Researcher: The target is the transcriptional regulator AbiEi, an antitoxin of a type IV toxin-antitoxin system, from Bdellovibrionota.

Target sequence: MRPAQTLERLKTALVPGKVYRRSELARISSNVDRHLVQLVKAGQLKKVSQGMYAAPRATVFGEAPPEEHSLLQSFLKDDHFVVYGPSQFNALGLGTTQLYNTRVVFNRKRVGEFQLGSRTYTFHRWREAPKVLTQEFLVVELLNRLNDLAEDRDRVVELLKNKLPQMNSRKLIHAARHYGTLSTLKKLEAIIKDNASGRSL

Starting binder sequence: SEEEKRRLLEELRRLAAAGLLDEEEKRRAREIFERLERMIGEVSPELAEKVGEMKEFFFVYVSAGEADKVLRALEKVLREARREARR

Here is the predicted structure of the unmutated complex.
Amino acid sequence: MRPAQTLERLKTALVPGKVYRRSELARISSNVDRHLVQLVKAGQLKKVSQGMYAAPRATVFGEAPPEEHSLLQSFLKDDHFVVYGPSQFNALGLGTTQLYNTRVVFNRKRVGEFQLGSRTYTFHRWREAPKVLTQEFLVVELLNRLNDLAEDRDRVVELLKNKLPQMNSRKLIHAARHYGTLSTLKKLEAIIKDNASGRSL
Amino acid sequence: SEEEKRRLLEELRRLAAAGLLDEEEKRRAREIFERLERMIGEVSPELAEKVGEMKEFFFVYVSAGEADKVLRALEKVLREARREARR
């Protein structure tokens, strides 16, 4: 296959706003490194991190930022993750001043803090990760991080006791088994049991 | 009215500040853009088209932490629509 034909195939494969890894693009082009240099110089790709390239999308505001899901999926090499922050807990009535001032990615691949585009993300790694953010997951993750809540721990437990009767216990236990620590599962089971009997933990 | 447009813009700012929107919040943001689009369309179809384009890209900019770009552009469109209405 001629180099000009593989470059054109690469251009045609790019979807504006999406993020691609070098390894994905190498499946299309045998001369991918040369083609990446050409496409970056021409403004048809933008390097956003080591081995990661965004296809720009023009808008009335100029160049749009890359789509967050595509950016994170490319960074993780995985589509099993969810993104959350303080507003998600606030919407459940479980907000705390000390929980998550940043954007958190619950995932199977990476741990730590990384800047991707204009945002800093905190990556929480677990053996399993959901694809869809649910209230059951948020309760489980709150319990996973309970020890990170200095003076708010008892308040969070009381808020959960008030919230849990409105939630499906089976879905909660399922989420805890997949996405929670053993301590989280035990705490959740204890809270559910105490609500049924009217006892506090 | 100008008061309603201002209240809708403030609500959109609050949604953008949350940074992550659930499905109800996304629906509300779309409703706000659609209402602004209709109100502005009574004065200028061209400006209303710009609001429709802002609606299409709002969530990408919110997710990226760059919602100020959309909100500033919307403020400009609201000011331009106000000037057109005074004619």

Modeller: Every structure and binding outcome here comes from computation, with nothing measured by experiment.

Researcher: What does D22T do in the binder's loop?

Modeller: It is predicted to bind better. Aspartate makes no lasting contact, whereas threonine just reaches target S87, Q88 and A91. A small, neutral side chain may sit more easily beside these uncharged residues, though such light contact is thin evidence. D22T joins the parent sequence, on which the next variant is built.

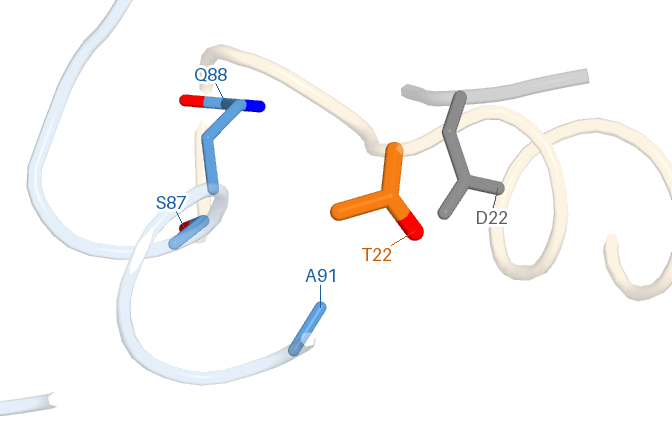
D22T beside target S87, Q88 and A91, with the old side chain gray, the new one orange and target residues blue. Only one of the repeated predictions is pictured each time, with dashes for its possible hydrogen bonds; the text counts only contacts that most of the models share.

Researcher: And L20V, in the same loop?

Modeller: That variant is inferior by the score. Leucine lies against target V83, Y84, Q88 and R103, with a backbone hydrogen bond to Q88. Valine keeps the bond but no longer nestles against Q88, and binder V62 and A64 lose backbone bonds to target R119 and S118. The shorter side chain probably fills the site less well, so leucine stays.

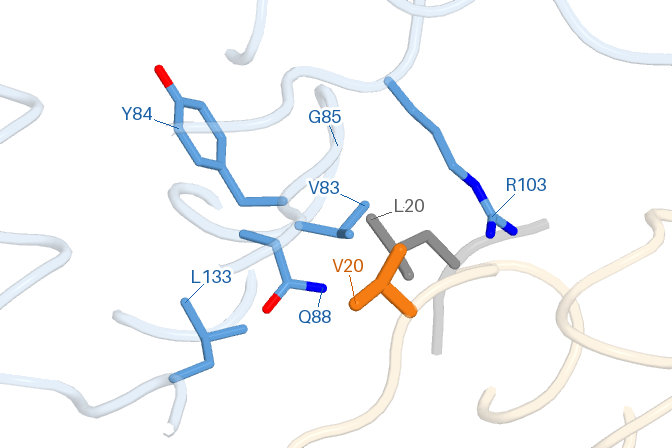
L20V with target V83, Y84, Q88 and R103.

Researcher: What about L20Y/E66D, which also alters helix 4?

Modeller: The pair is predicted to bind worse and is dropped. Tyrosine holds none of leucine's contacts, and aspartate only grazes target P65 and R119, where glutamate rested against P65. The binder settles differently, losing the backbone bond from its G19 to target R103. The ring may be too bulky for leucine's site, but the two effects cannot be separated.

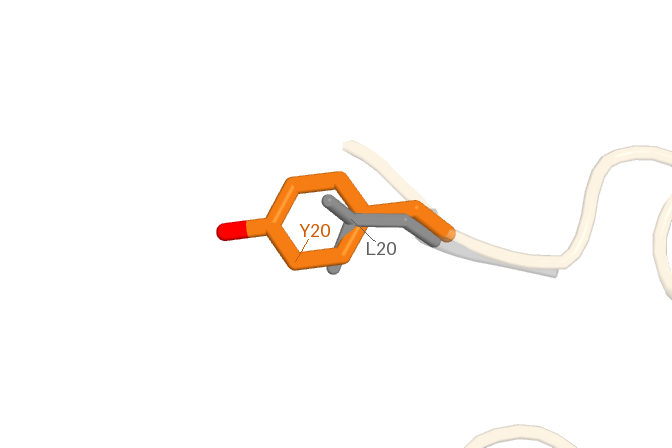
L20Y, with the old binder overlaid on the new pose and no target residue near enough to draw.

Researcher: How does E53A/F57L fare in helix 3?

Modeller: It is about level by the score, so the parent sequence stands. Alanine gives up glutamate's faint touch on target V60. Leucine meets target T59 and F61, where phenylalanine met R57 and T59. Trading one hydrophobic contact for another may roughly balance out.

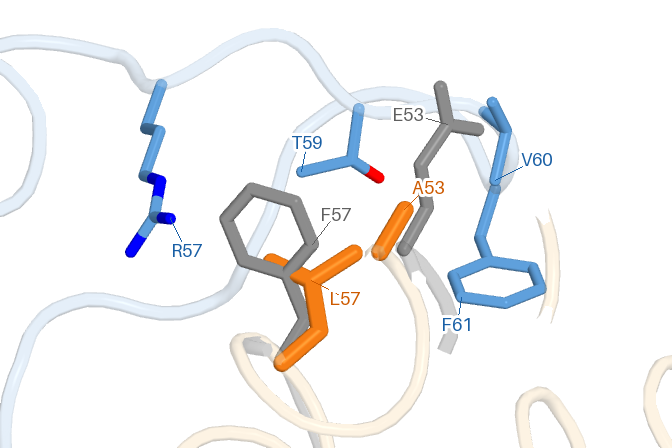
E53A/F57L with target R57, T59, V60 and F61.

Researcher: And M54Y, in that same helix?

Modeller: Predicted binding hardly changes, and methionine stays. It lies against target F61, while tyrosine reaches both V60 and F61. Meanwhile binder E66 loses contact with target P65. There seems to be room for a ring here, but no net reward.

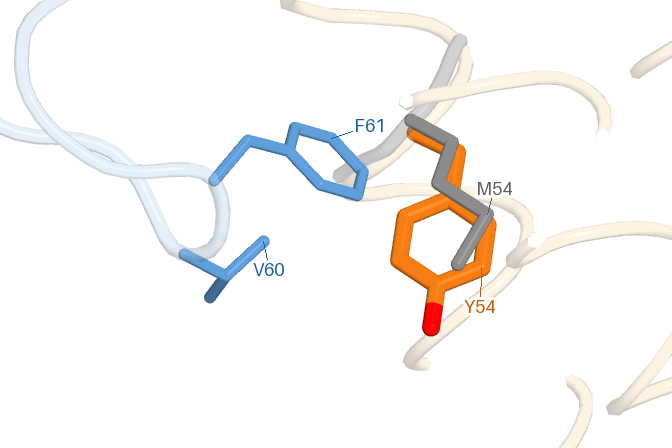
M54Y beside target V60 and F61.

Researcher: What happens with S63R/L78I, in helices 3 and 4?

Modeller: This variant is predicted to bind far worse and is discarded. Serine sits against target E68 and bonds through its backbone to R119. Arginine forms a salt bridge with target E67 and a backbone bond with E68, but comes close to the like charge of target R57. The binder repositions, and its L20 leaves target V83 and Y84. Neither residue at position 78 has lasting target contact, so I suspect the arginine, although L78I could affect the fold.

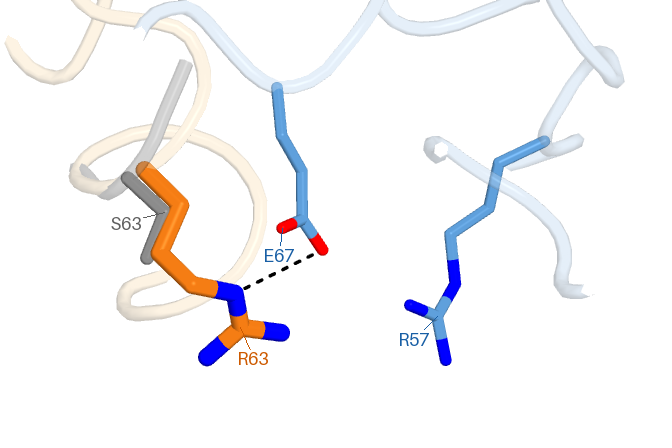
S63R near target R57 and E67, with the old binder overlaid on the new pose.

Researcher: What does V70M do in helix 4?

Modeller: By the score, it is superior. Both side chains touch target F61, but the longer methionine may fit the ring more snugly. Binder E53 gains contact with target T59 and a hydrogen bond to the backbone of target V60, and binder L20 adds a backbone bond to target S87. Binder Y61 and A64 lose bonds to target T59 and S118, so the gain may reflect a wider adjustment. V70M is carried forward.

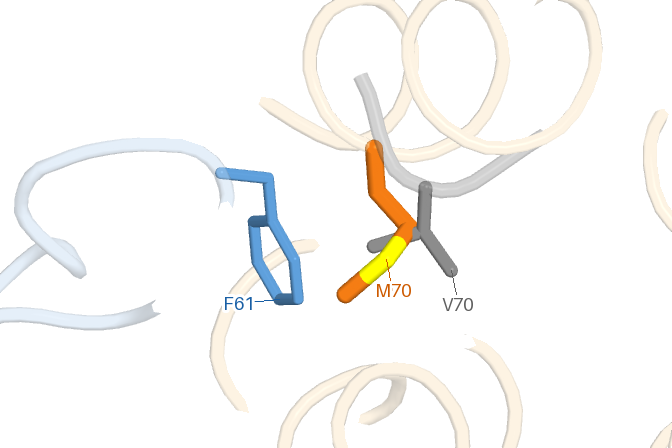
V70M against target F61.

Researcher: Back in the loop, what about L20D?

Modeller: Binding is predicted to be worse, so leucine remains. Aspartate touches and hydrogen-bonds to target S87, but abandons V83, Y84, Q88 and R103. Polar bonds with a short, charged side chain apparently cannot replace leucine's broad nonpolar contact.

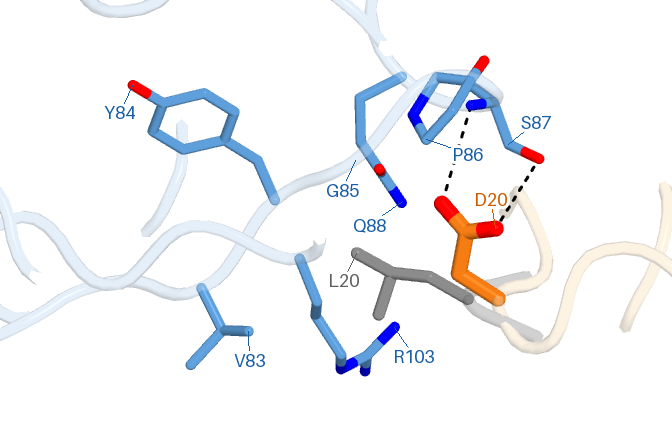
L20D with target V83, Y84, S87, Q88 and R103.

Researcher: And A18D/Y61W, in helices 1 and 3?

Modeller: Together they are inferior by the score, and neither is kept. Aspartate brushes target S87 and R103, where alanine had no lasting contact. Tryptophan retains tyrosine's contacts with target F61, A64 and P65 and adds E63, but loses the hydrogen bonds to the backbone of target E63 and A64. Removing the hydroxyl is a plausible cost, though A18D may contribute.

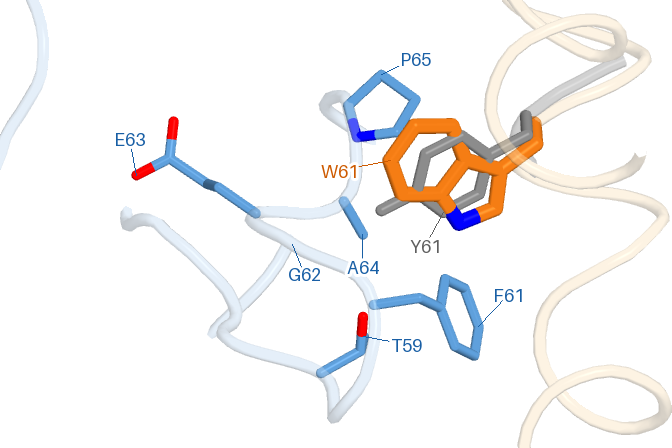
Y61W with target F61, E63, A64 and P65.

Researcher: How does K50M do in helix 3?

Modeller: It makes no appreciable difference to the score, and lysine stays. Both residues rest against target V60. The hydrocarbon stem of lysine probably already supplies what methionine offers.

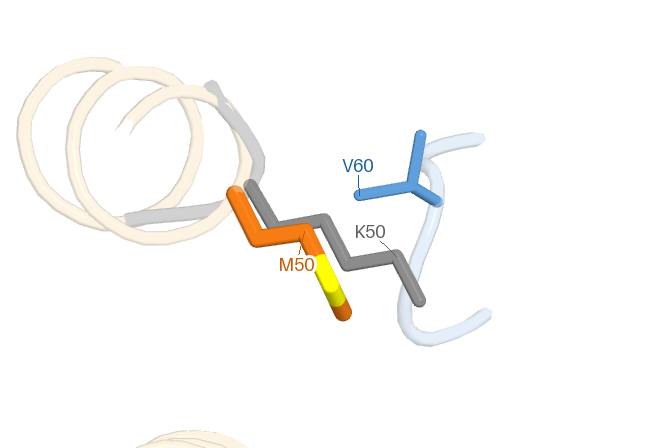
K50M beside target V60.

Researcher: What comes of V60T/M70L, in binder helices 3 and 4?

Modeller: This variant is predicted to bind better. Threonine has much the same shape as valine and keeps its contact with target P65, while also touching and hydrogen-bonding to target E67. Leucine takes over methionine's contact with target F61. The new bond is an attractive explanation, but neither substitution is tested alone. Both enter the parent sequence.

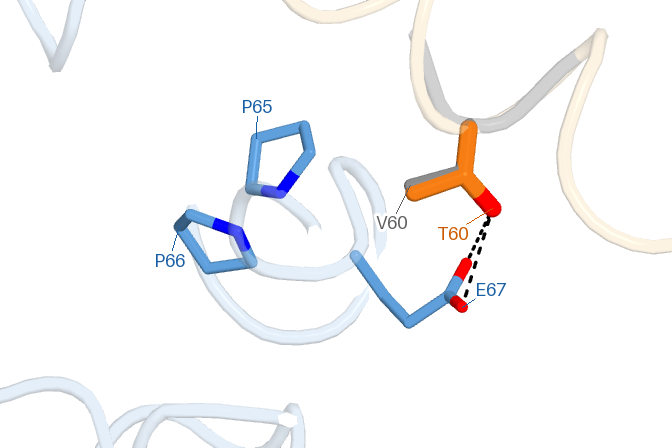
V60T with target P65, P66 and E67.

Researcher: What about changing both helix 3 aromatics with F57Y/Y61W?

Modeller: Worse binding is predicted, and the pair is set aside. Tyrosine at binder position 57 meets the same target residues as phenylalanine: R57, T59, F61 and A64. Tryptophan spreads onto target G62 and E63 but again lacks the backbone bonds to E63 and A64, and binder E66 slips off target P65. Both Y61W variants suggest that those bonds matter more than a larger ring, though neither isolates the change.

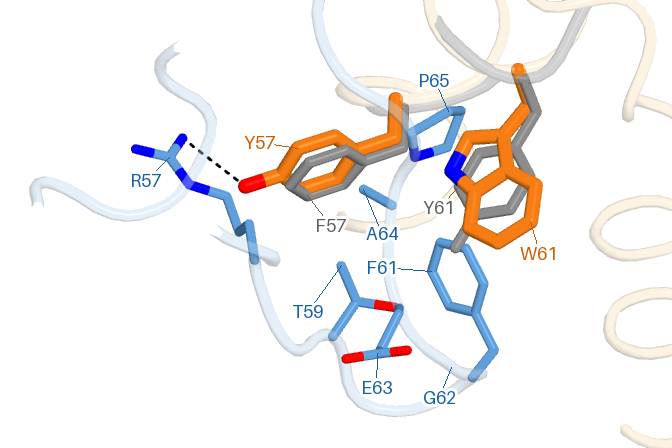
F57Y/Y61W with target R57, T59, F61, E63, A64 and P65.

Researcher: How does L20D behave in the present parent sequence?

Modeller: Once more it is inferior by the score and is not kept. Aspartate contacts and hydrogen-bonds to target G85 and S87 in place of leucine's site among V83, Y84, Q88 and R103. Binder T60 also loses its bond to target E67. The repeat supports a need for nonpolar bulk at position 20.

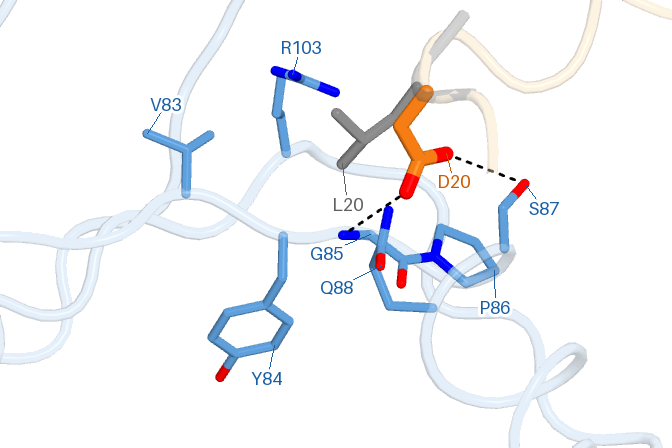
L20D with target V83, Y84, G85, S87, Q88 and R103.

Researcher: And E66M in helix 4?

Modeller: It is predicted to bind about as well, so glutamate stays. Methionine keeps the contact with target P65 but cannot preserve the hydrogen bond to S118. Binder A64 gains a backbone bond to that serine, which may compensate.

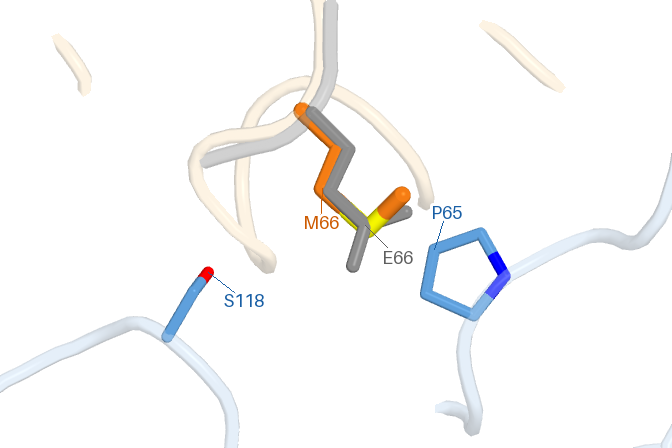
E66M with target P65 and S118.

Researcher: What does L20E do in the loop?

Modeller: The prediction is for worse binding, and leucine is retained. Glutamate forms a salt bridge with target R103 and still touches Q88, but lets go of V83 and Y84. Binder T22 also parts from target S87, and binder T60 loses its bond to target E67. Even a complementary charge seems a poor exchange for the hydrophobic contacts.

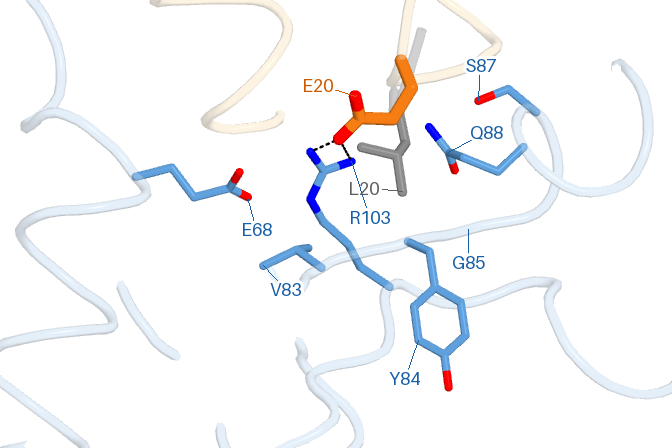
L20E with target V83, Y84, S87, Q88 and R103.

Researcher: What about F57Y/S63L in helix 3?

Modeller: The combination is inferior by the score and is left behind. Tyrosine again matches phenylalanine's contacts. Leucine keeps serine's contact with target E68 and backbone bond to R119, and adds a backbone bond to R103. Binder T22 loses target S87, while binder E66 gains contact with target S118. These small changes do not clearly explain the decline.

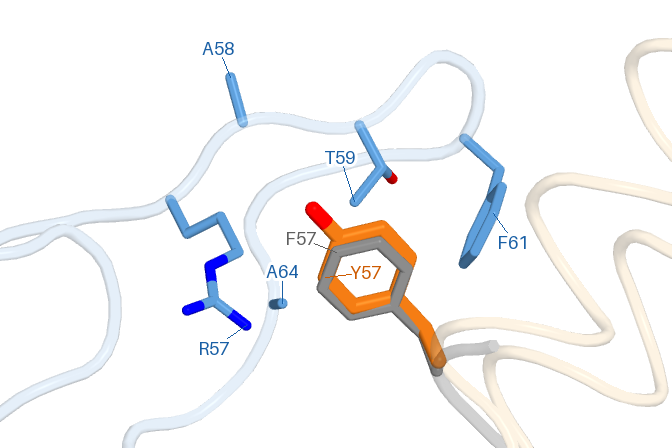
F57Y with target R57, T59, F61 and A64.

Researcher: And K50M, now with T60 and L70 in the binder?

Modeller: Predicted binding is again essentially unchanged, so lysine remains. Either side chain touches target V60, suggesting that the charge matters little here.

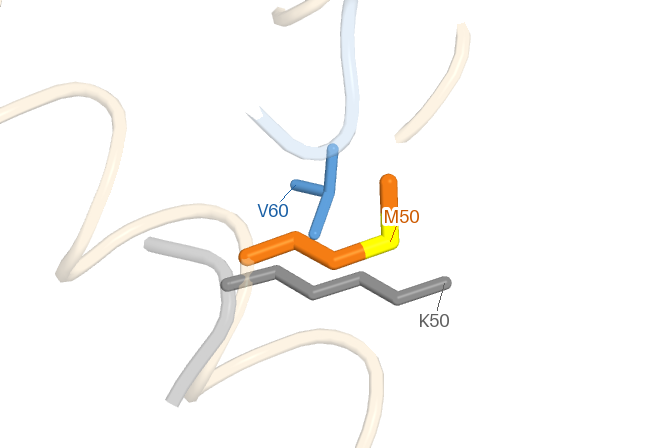
K50M next to target V60.

Researcher: What does G19Y do in the binder's loop?

Modeller: It is far inferior by the score and is rejected. Tyrosine keeps glycine's backbone bond to target R103 and adds contact with N101, while binder T60 loses its bond to target E67. That hardly accounts for so large a drop. Glycine may allow a loop conformation that a bulky residue strains.

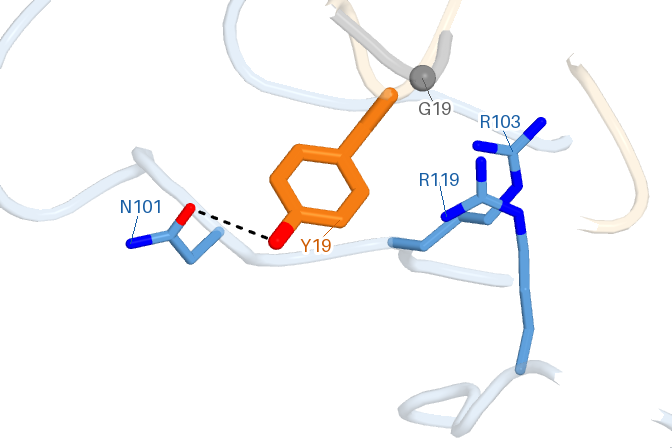
G19Y with target N101, R103 and R119.

Researcher: Which design comes out best overall?

Modeller: The one carrying D22T/V60T/V70L relative to the start. It is predicted to bind far better than the starting binder, and its interface is modelled with confidence.

Final binder sequence: SEEEKRRLLEELRRLAAAGLLTEEEKRRAREIFERLERMIGEVSPELAEKVGEMKEFFFTYVSAGEADKLLRALEKVLREARREARR

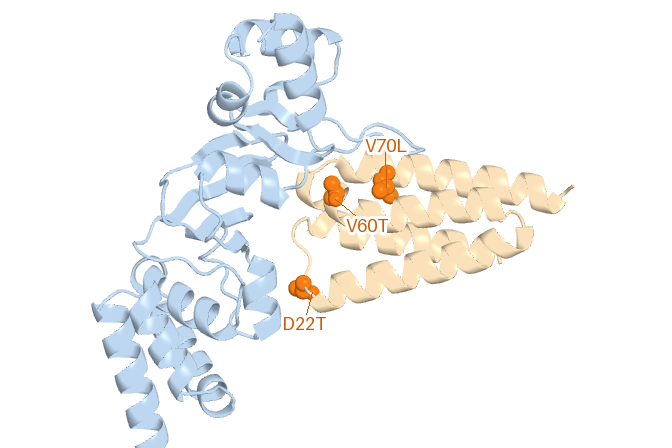
The final complex, with the target pale blue, the binder pale orange and side chains that differ from the start as orange spheres.

Researcher: So what does this target want from a binder?

Modeller: The predictions favor a binder that holds two regions. In the first, the binder's loop needs glycine at 19, bonding through its backbone to target R103, and leucine at 20, covering target V83, Y84, Q88 and R103. Threonine is preferred to aspartate at 22, beside target S87.

In the second, helices 3 and 4 surround the target loop that carries F61 and P65. Binder M54, F57, Y61, L70 and A73 give target F61 a hydrophobic cradle, with methionine or leucine at 70 appearing in the improved designs. Binder Y61 also bonds to the target backbone, and T60 offers a hydroxyl to target E67. The backbone of binder V62 and S63 bonds to target R119. Binder positions 50, 54 and 66 tolerate the single substitutions tried, without gain.

The predictions argue against a bulky residue at binder position 19 and a shorter or acidic one at 20. Tyrosine at 20 or 57, tryptophan at 61 and larger residues at 63 also look unfavorable, though these appear only in paired substitutions. A new salt bridge is not expected to pay for lost hydrophobic contact.